Biochemist: How does a nanobody grip a surface that mixes acidic side chains, a few basic ones and an oily patch? Charges and polar groups give up water when buried, so they need partners in return. The target is a PqqD family protein from Pseudonocardiaceae.

Target sequence: MEHTIPLRRADVRTRRYRGVLVIATSERAFELNEEAEFVFRAIDGAATVHDIAARLADRYRYALLDAIADTWALVEALAERNVVVTAPGQAGATSSYGWTSPSAL

Starting nanobody, numbered sequentially along the chain: QVQLQESGGGLVQAGGSLRLSCTASGRTTSLYTMGWFRQAPGKDREFVAAIRWGSGSTDNAGSVKGRFTISRDNAKNTVYLQMNSLKPEDTAVYYCAARDYLIYDPRGGYAYWGQGTQVTVSS

Predicted structure:
Amino acid sequence: MEHTIPLRRADVRTRRYRGVLVIATSERAFELNEEAEFVFRAIDGAATVHDIAARLADRYRYALLDAIADTWALVEALAERNVVVTAPGQAGATSSYGWTSPSAL
Amino acid sequence: QVQLQESGGGLVQAGGSLRLSCTASGRTTSLYTMGWFRQAPGKDREFVAAIRWGSGSTDNAGSVKGRFTISRDNAKNTVYLQMNSLKPEDTAVYYCAARDYLIYDPRGGYAYWGQGTQVTVSS
Repeated sequence: MEHTIPLRRADVRTRRYRGVLVIATSERAFELNEEAEFVFRAIDGAATVHDIAARLADRYRYALLDAIADTWALVEALAERNVVVTAPGQAGATSSYGWTSPSAL
Repeated sequence: QVQLQESGGGLVQAGGSLRLSCTASGRTTSLYTMGWFRQAPGKDREFVAAIRWGSGSTDNAGSVKGRFTISRDNAKNTVYLQMNSLKPEDTAVYYCAARDYLIYDPRGGYAYWGQGTQVTVSS
């Protein structure tokens, strides 16, 4: 699933509180640890799990395969909590003007 | 929340072996590291071993390297600590602990802890 493209759900709110990134859904709020924040901030609707994992591996000096496994596990945890959705990987840009998936609310 | 339940502790002769188990239940999908700590009478709690849930990479304290092996069974949400060549100084309460991506601790600590299981190694 490393070619999966995560996308933040439109109804998720974020703020920084005392240096900690807090994300909130309609049900819950979560304080992200440093690695989770790095991954979350890399979710832009264009980067694949593999792309994000490569950045994580470079930043924290992990083996790439370890970073892919950890990034995927975190994306799944965020999806279960309605923070992100996943879409198949695509070549080329995904335009916000022409995006046919669920739009921002 | 996450609950951690240890089992497998007991009394064993020096040179013997035990296998500890820790099963996680509840909202476990944001856990990324599970591990074991121990606390001997009169001592501070110390790190023993940990395993990353996604990759399976492990880390062991120097004092147990080569004798203890941490492993996991993802289907059962369980981690194991195989303890071989046990010594009297391994006598302690052993605690399972877990780190969570979605819980910030400025000290990098473990968010969840079990109640502990006693391991006693007689000479």

Structural biologist: Every structure and binding effect here is a computed prediction, with no laboratory measurement behind it. The nanobody's CDR1 lies near target E80 and R81, CDR2 faces the acidic E35, D66 and D70, and CDR3 runs along target E31 to N33. Each round is compared with the template, the best design so far.

Biochemist: Take T29→I + Y101→N. In CDR1, T29 hydrogen-bonds to target E80 and R81. In CDR3, Y101 pairs its backbone with target N33 and rests on A36 and L74. Would this variant improve our hit?

Structural biologist: No, it is a predicted setback, and no reliable pose emerges. Isoleucine lacks the hydroxyl and asparagine lacks the ring, so either replacement could be responsible.

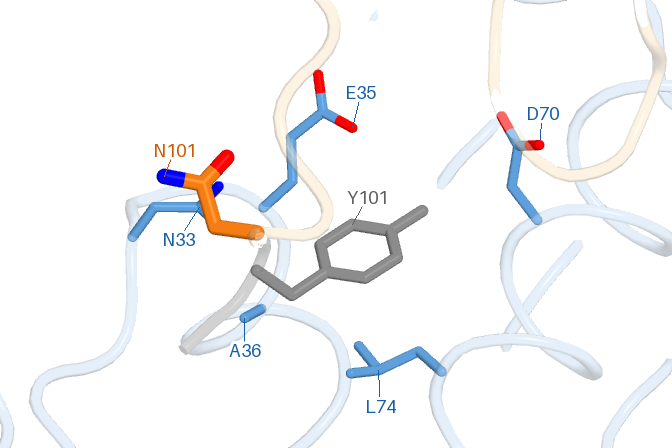
Y101→N laid onto the earlier pose near target N33, A36 and L74, with the old side chain gray, the new one orange and target residues blue. These views use one predicted model apiece and draw its polar contacts as dashes; the text counts only contacts that most of the models share.

Biochemist: Y32 in CDR1 hydrogen-bonds to target N33. Does Y32→N outperform the template?

Structural biologist: Yes, it is predicted to, and it becomes the template. N32 only grazes target N33 and E35, but in CDR2, R52 now packs against target D70 and S55 hydrogen-bonds to it. A compact polar residue may let the neighboring loop settle closer.

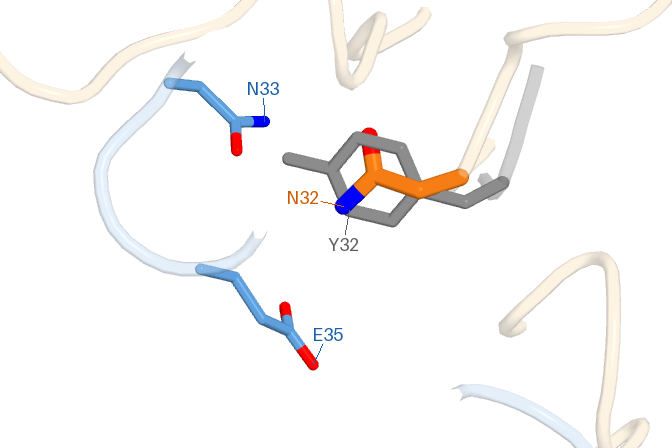
Y32→N beside target N33 and E35.

Biochemist: S30 in CDR1 hydrogen-bonds to target R81, while Y104 in CDR3 lies against V20 and E31 and pairs with the E31 backbone. Suppose I say S30→I + Y104→R would impair recognition. True?

Structural biologist: True, and severely, by the prediction. The complex has no dependable pose. Losing a hydroxyl beside target R81 or putting charge against V20 might hurt, but the two effects cannot be separated.

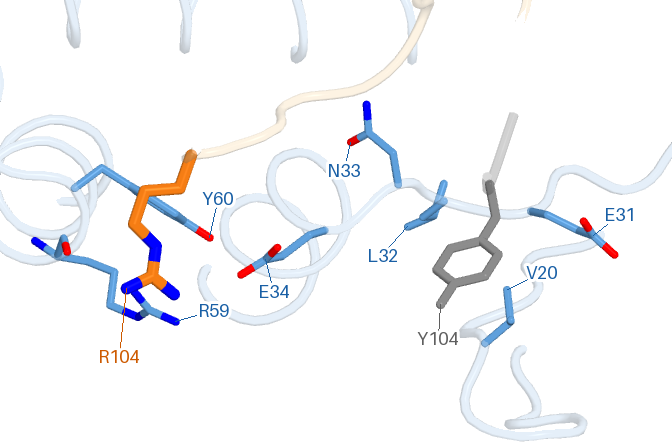
Y104→R laid onto the earlier pose near target V20, E31 and L32.

Biochemist: Our N32 just brushes target N33 and E35. Is binding worse or better with N32→I?

Structural biologist: Predicted to be much worse, with no trustworthy pose. A branched, oily side chain probably fits poorly beside these polar groups.

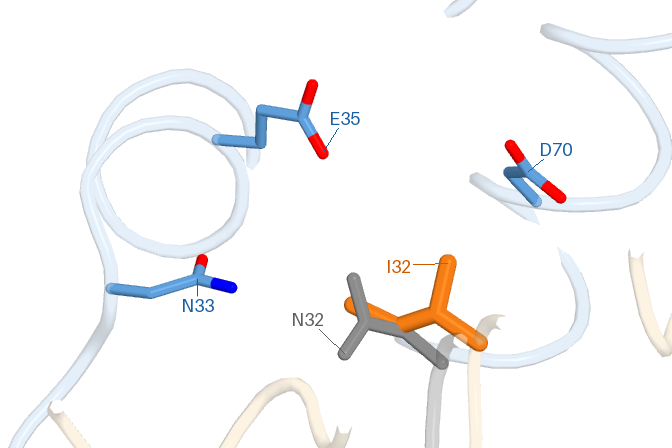
N32→I near target N33, E35 and D70.

Biochemist: S55 in CDR2 packs on target D66 and bonds to D70 through both hydroxyl and backbone. Does S55→G cost us anything?

Structural biologist: No, predicted binding holds about level, and the template stays. Glycine keeps the backbone bond to target D70 and loses the rest. R52 also stops packing on D70, and Y101 loses contacts with E35 and the D70 backbone. The serine side chain seems dispensable.

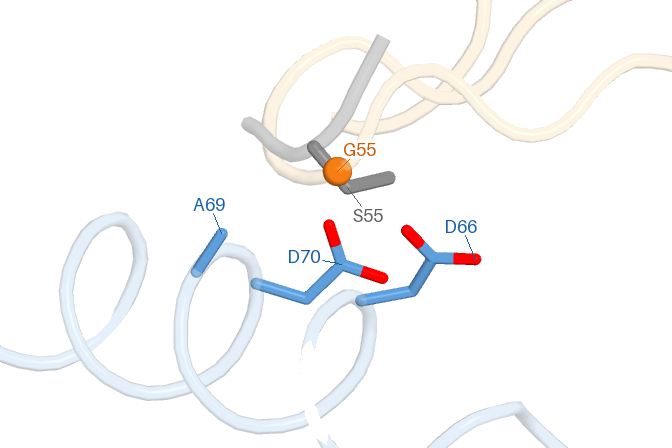
S55→G near target D66, A69 and D70.

Biochemist: I103 in CDR3 makes a backbone-to-backbone hydrogen bond with target E31. What's the likely effect of I103→V?

Structural biologist: Likely a gain in predicted binding, so V103 is carried forward. The backbone bond remains, N32 gains a hydrogen bond to target N33, and Y101 stops packing on E35. Both side chains are beta-branched and suit an extended backbone, and the contacts don't clearly explain valine's advantage.

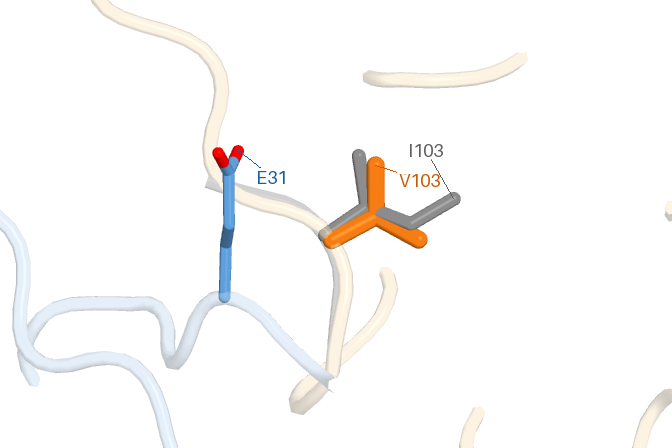
I103→V beside target E31.

Biochemist: L102 in CDR3 sits against target F30 and R81. Would swapping the template for L102→P improve our hit?

Structural biologist: No, the prediction is a large setback, without a credible pose. Proline has no backbone NH and restricts the chain, which could distort the stretch that pairs with target E31 and N33.

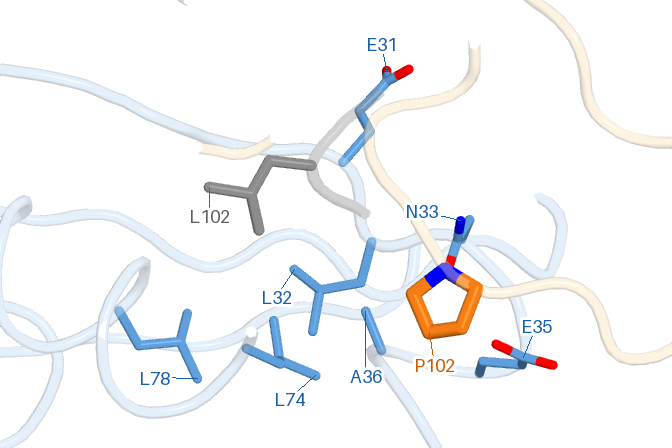
L102→P laid onto the earlier pose near target E31, L32, N33 and L74.

Biochemist: R27 in CDR1 lies near the like charges of target R28 and R81, touching the latter. S57 in CDR2 now hardly reaches D66. Does R27→W + S57→R outperform the template?

Structural biologist: Yes, in the prediction, and both join the template. W27 makes no lasting target contact, while R57 lies against target Y62. Y101 regains its packing on E35, though T29 loses its packing on E80 and N32 its bond to N33. Relieved repulsion, the new arginine contact or both could account for the gain.

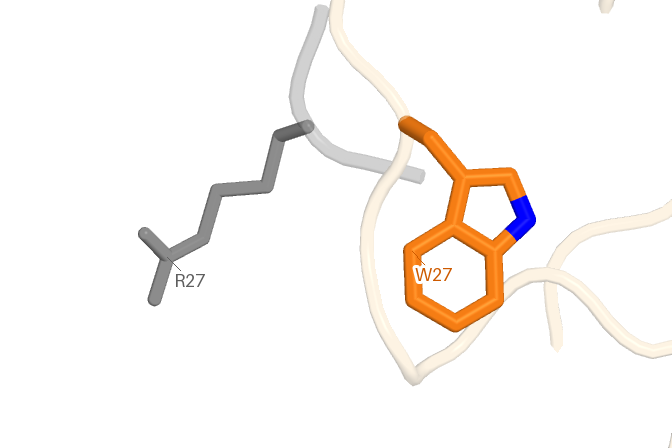
R27→W with the old binder laid onto the new pose and no target residue close enough to be drawn.

Biochemist: R52 forms salt bridges with target E35 and D70, and Y104 still lies on V20 and E31. R52→N + Y104→F would impair recognition: true?

Structural biologist: True, the predicted loss is large, and the pose is uncertain. Asparagine cannot make those salt bridges, which makes it the natural suspect, but Y104 loses its hydroxyl at the same time.

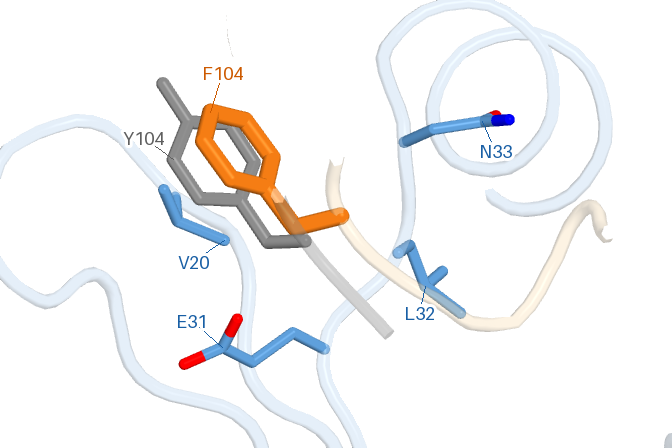
Y104→F near target V20, E31, L32 and N33.

Biochemist: N32 again only skims target N33 and E35. Is binding worse or better with N32→Y in this template?

Structural biologist: Worse, as modelled. Tyrosine restores its hydrogen bond to target N33, W27 packs on R28 and R81, and T29 on E80. However, R52 loses its packing on D70, and D100 in CDR3 its backbone bond to N33. The bulky ring may shift how the loops sit.

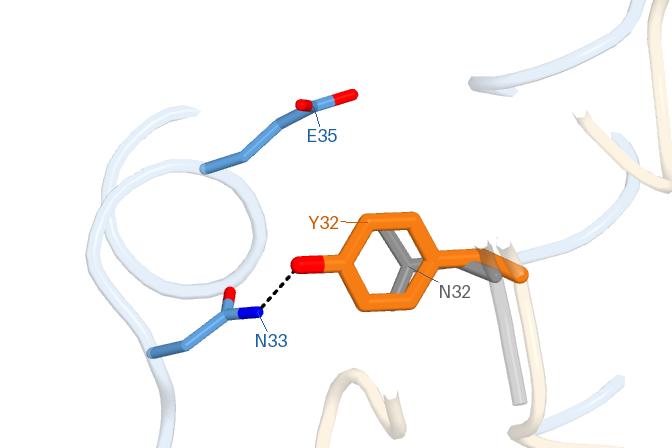
N32→Y beside target N33 and E35.

Biochemist: Besides pairing with target N33, Y101 packs on E35, A36 and L74 and hydrogen-bonds to the D70 backbone. Does Y101→F cost us anything?

Structural biologist: Yes, some predicted binding is lost. Phenylalanine keeps the pairing and the packing on target A36 and L74, but loses the E35 contact and the D70 bond. The hydroxyl probably helps the ring suit this partly polar spot.

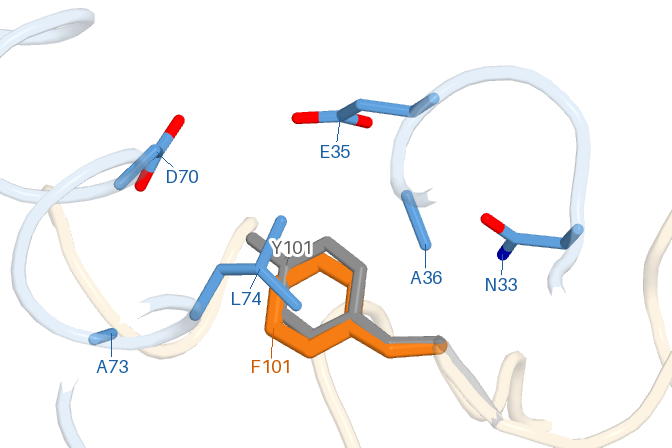
Y101→F among target N33, E35, A36, D70 and L74.

Biochemist: T29 hydrogen-bonds to target E80 and R81, and the D100 backbone to N33. What's the likely effect of T29→D + D100→L?

Structural biologist: Likely a large loss in computed binding. D29 forms a salt bridge with target R81 but no bond to E80, and L100 keeps the backbone bond. R52 loses its packing on D70, and Y101 its bond there. A negative charge near E80 may be unwelcome, though the leucine could equally be at fault.

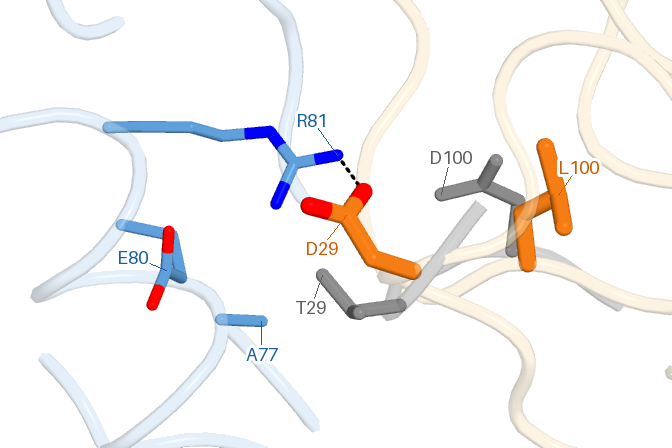
T29→D + D100→L, with target A77, E80 and R81 drawn.

Biochemist: Back to L102, against target F30 and R81. Would L102→F improve our hit?

Structural biologist: No, it is predicted to be a lateral change, so leucine stays. The ring keeps both contacts and also reaches target L32, L74, A77 and L78. Yet V103 and Y104 lose their backbone-to-backbone bonds with E31, although the Y104 backbone finds another bond to that residue. Extra packing may be offset by poorer pairing.

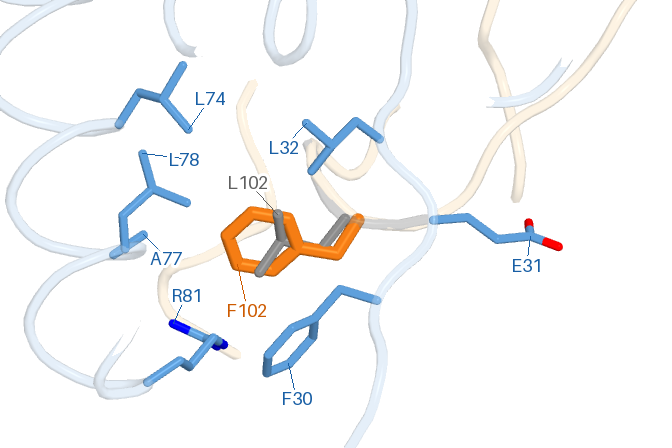
L102→F among target F30, L32, L74, A77, L78 and R81.

Biochemist: The template's T29 bonds to both target E80 and R81. Does T29→H outperform it?

Structural biologist: No, it underperforms by a wide predicted margin. Histidine bonds to target E80 and packs on A77 but loses R81, and R57 comes off Y62. Threonine's small hydroxyl, able to donate and accept, seems well suited to bridging opposite charges.

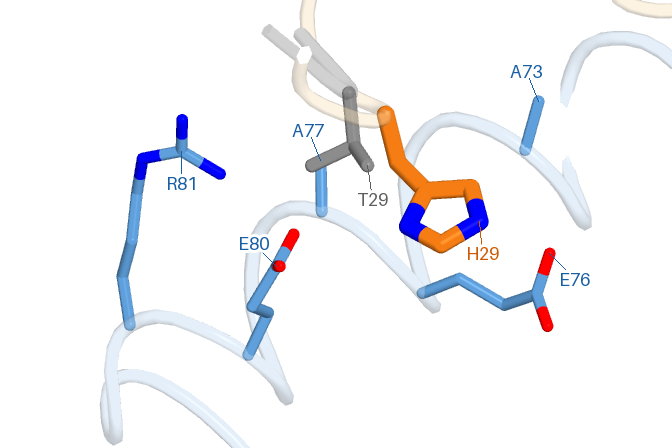
T29→H near target A77, E80 and R81.

Biochemist: S30 now makes only glancing contact with target A77 and R81. S30→G would impair recognition: true?

Structural biologist: True, according to the prediction. Glycine's contacts are just as faint. T29 gains packing on target E80 and L102 on L78, while R52 loses its packing on D70. That doesn't readily explain the loss, though glycine may loosen CDR1.

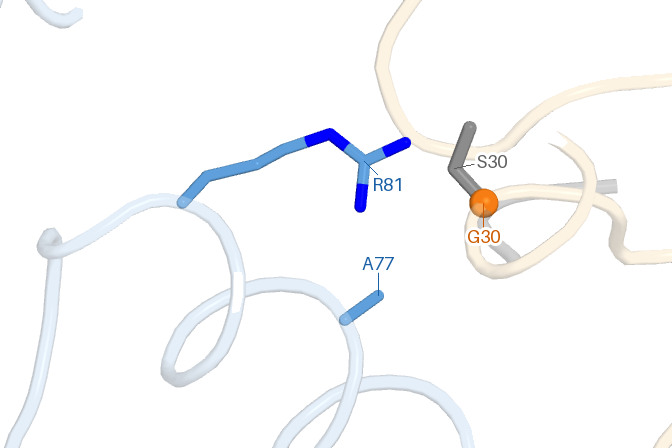
S30→G near target A77 and R81.

Biochemist: N32 remains at the fringe of target N33 and E35. Is binding worse or better with N32→S?

Structural biologist: Better, as predicted, and serine is kept. It has no steady target contact, and Y101 even loses its bond to the target D70 backbone, so contacts don't explain the gain. Together with the other replacements here, it suggests a preference for something small and polar.

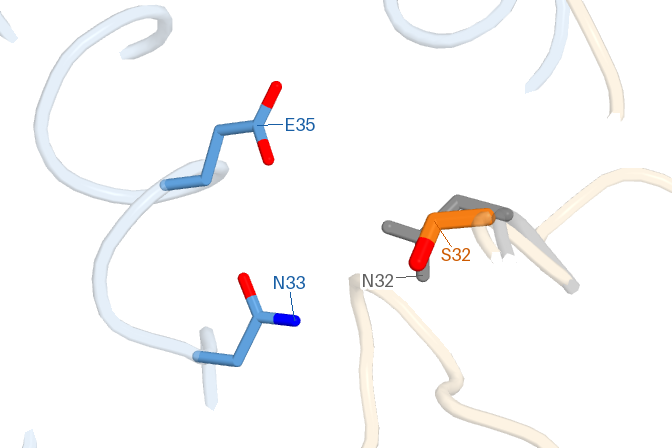
N32→S near target N33 and E35.

Biochemist: Which design comes out on top?

Structural biologist: The one carrying R27→W + Y32→S + S57→R + I103→V. It is predicted to bind far better than the start, and its modelled interface is confident.

Final sequence: QVQLQESGGGLVQAGGSLRLSCTASGWTTSLSTMGWFRQAPGKDREFVAAIRWGSGRTDNAGSVKGRFTISRDNAKNTVYLQMNSLKPEDTAVYYCAARDYLVYDPRGGYAYWGQGTQVTVSS

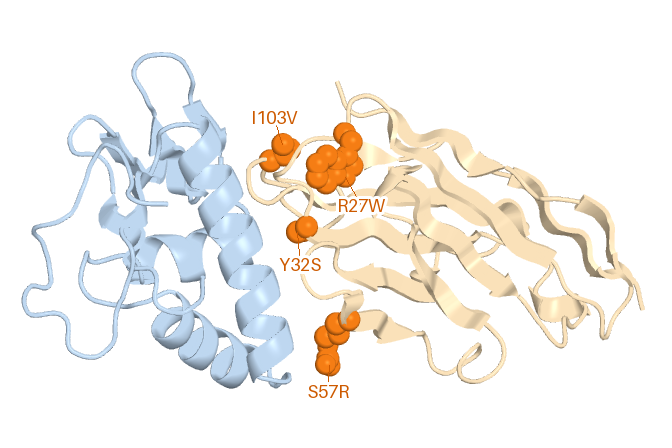
The whole final complex, with the target pale blue, the binder pale orange and the side chains that differ from the start as orange spheres.

Biochemist: So what does this target want from a binder?

Structural biologist: The predictions favor a CDR3 whose backbone, from D100 to Y104, bonds to target N33 and E31. Along it, they favor tyrosine at 101 against target A36 and L74, leucine or phenylalanine at 102 against F30, and valine at 103. Y104 covers target V20, though it is never replaced alone.

In CDR1, they favor threonine at 29 between target E80 and R81, with T28 also bonding to R81, serine over glycine at 30, and a small polar residue at 32. In CDR2, R52 supplies positive charge to target E35 and D70, although its contribution is not isolated, and 55 tolerates serine or glycine. W27 and R57 are favored as a pair, with R57 on target Y62.

The predictions argue against proline at 102, phenylalanine at 101, histidine at 29, and bulky or oily residues at 32. They also give no reason to add contacts for their own sake when the backbone pairing or the fit around target D70 suffers.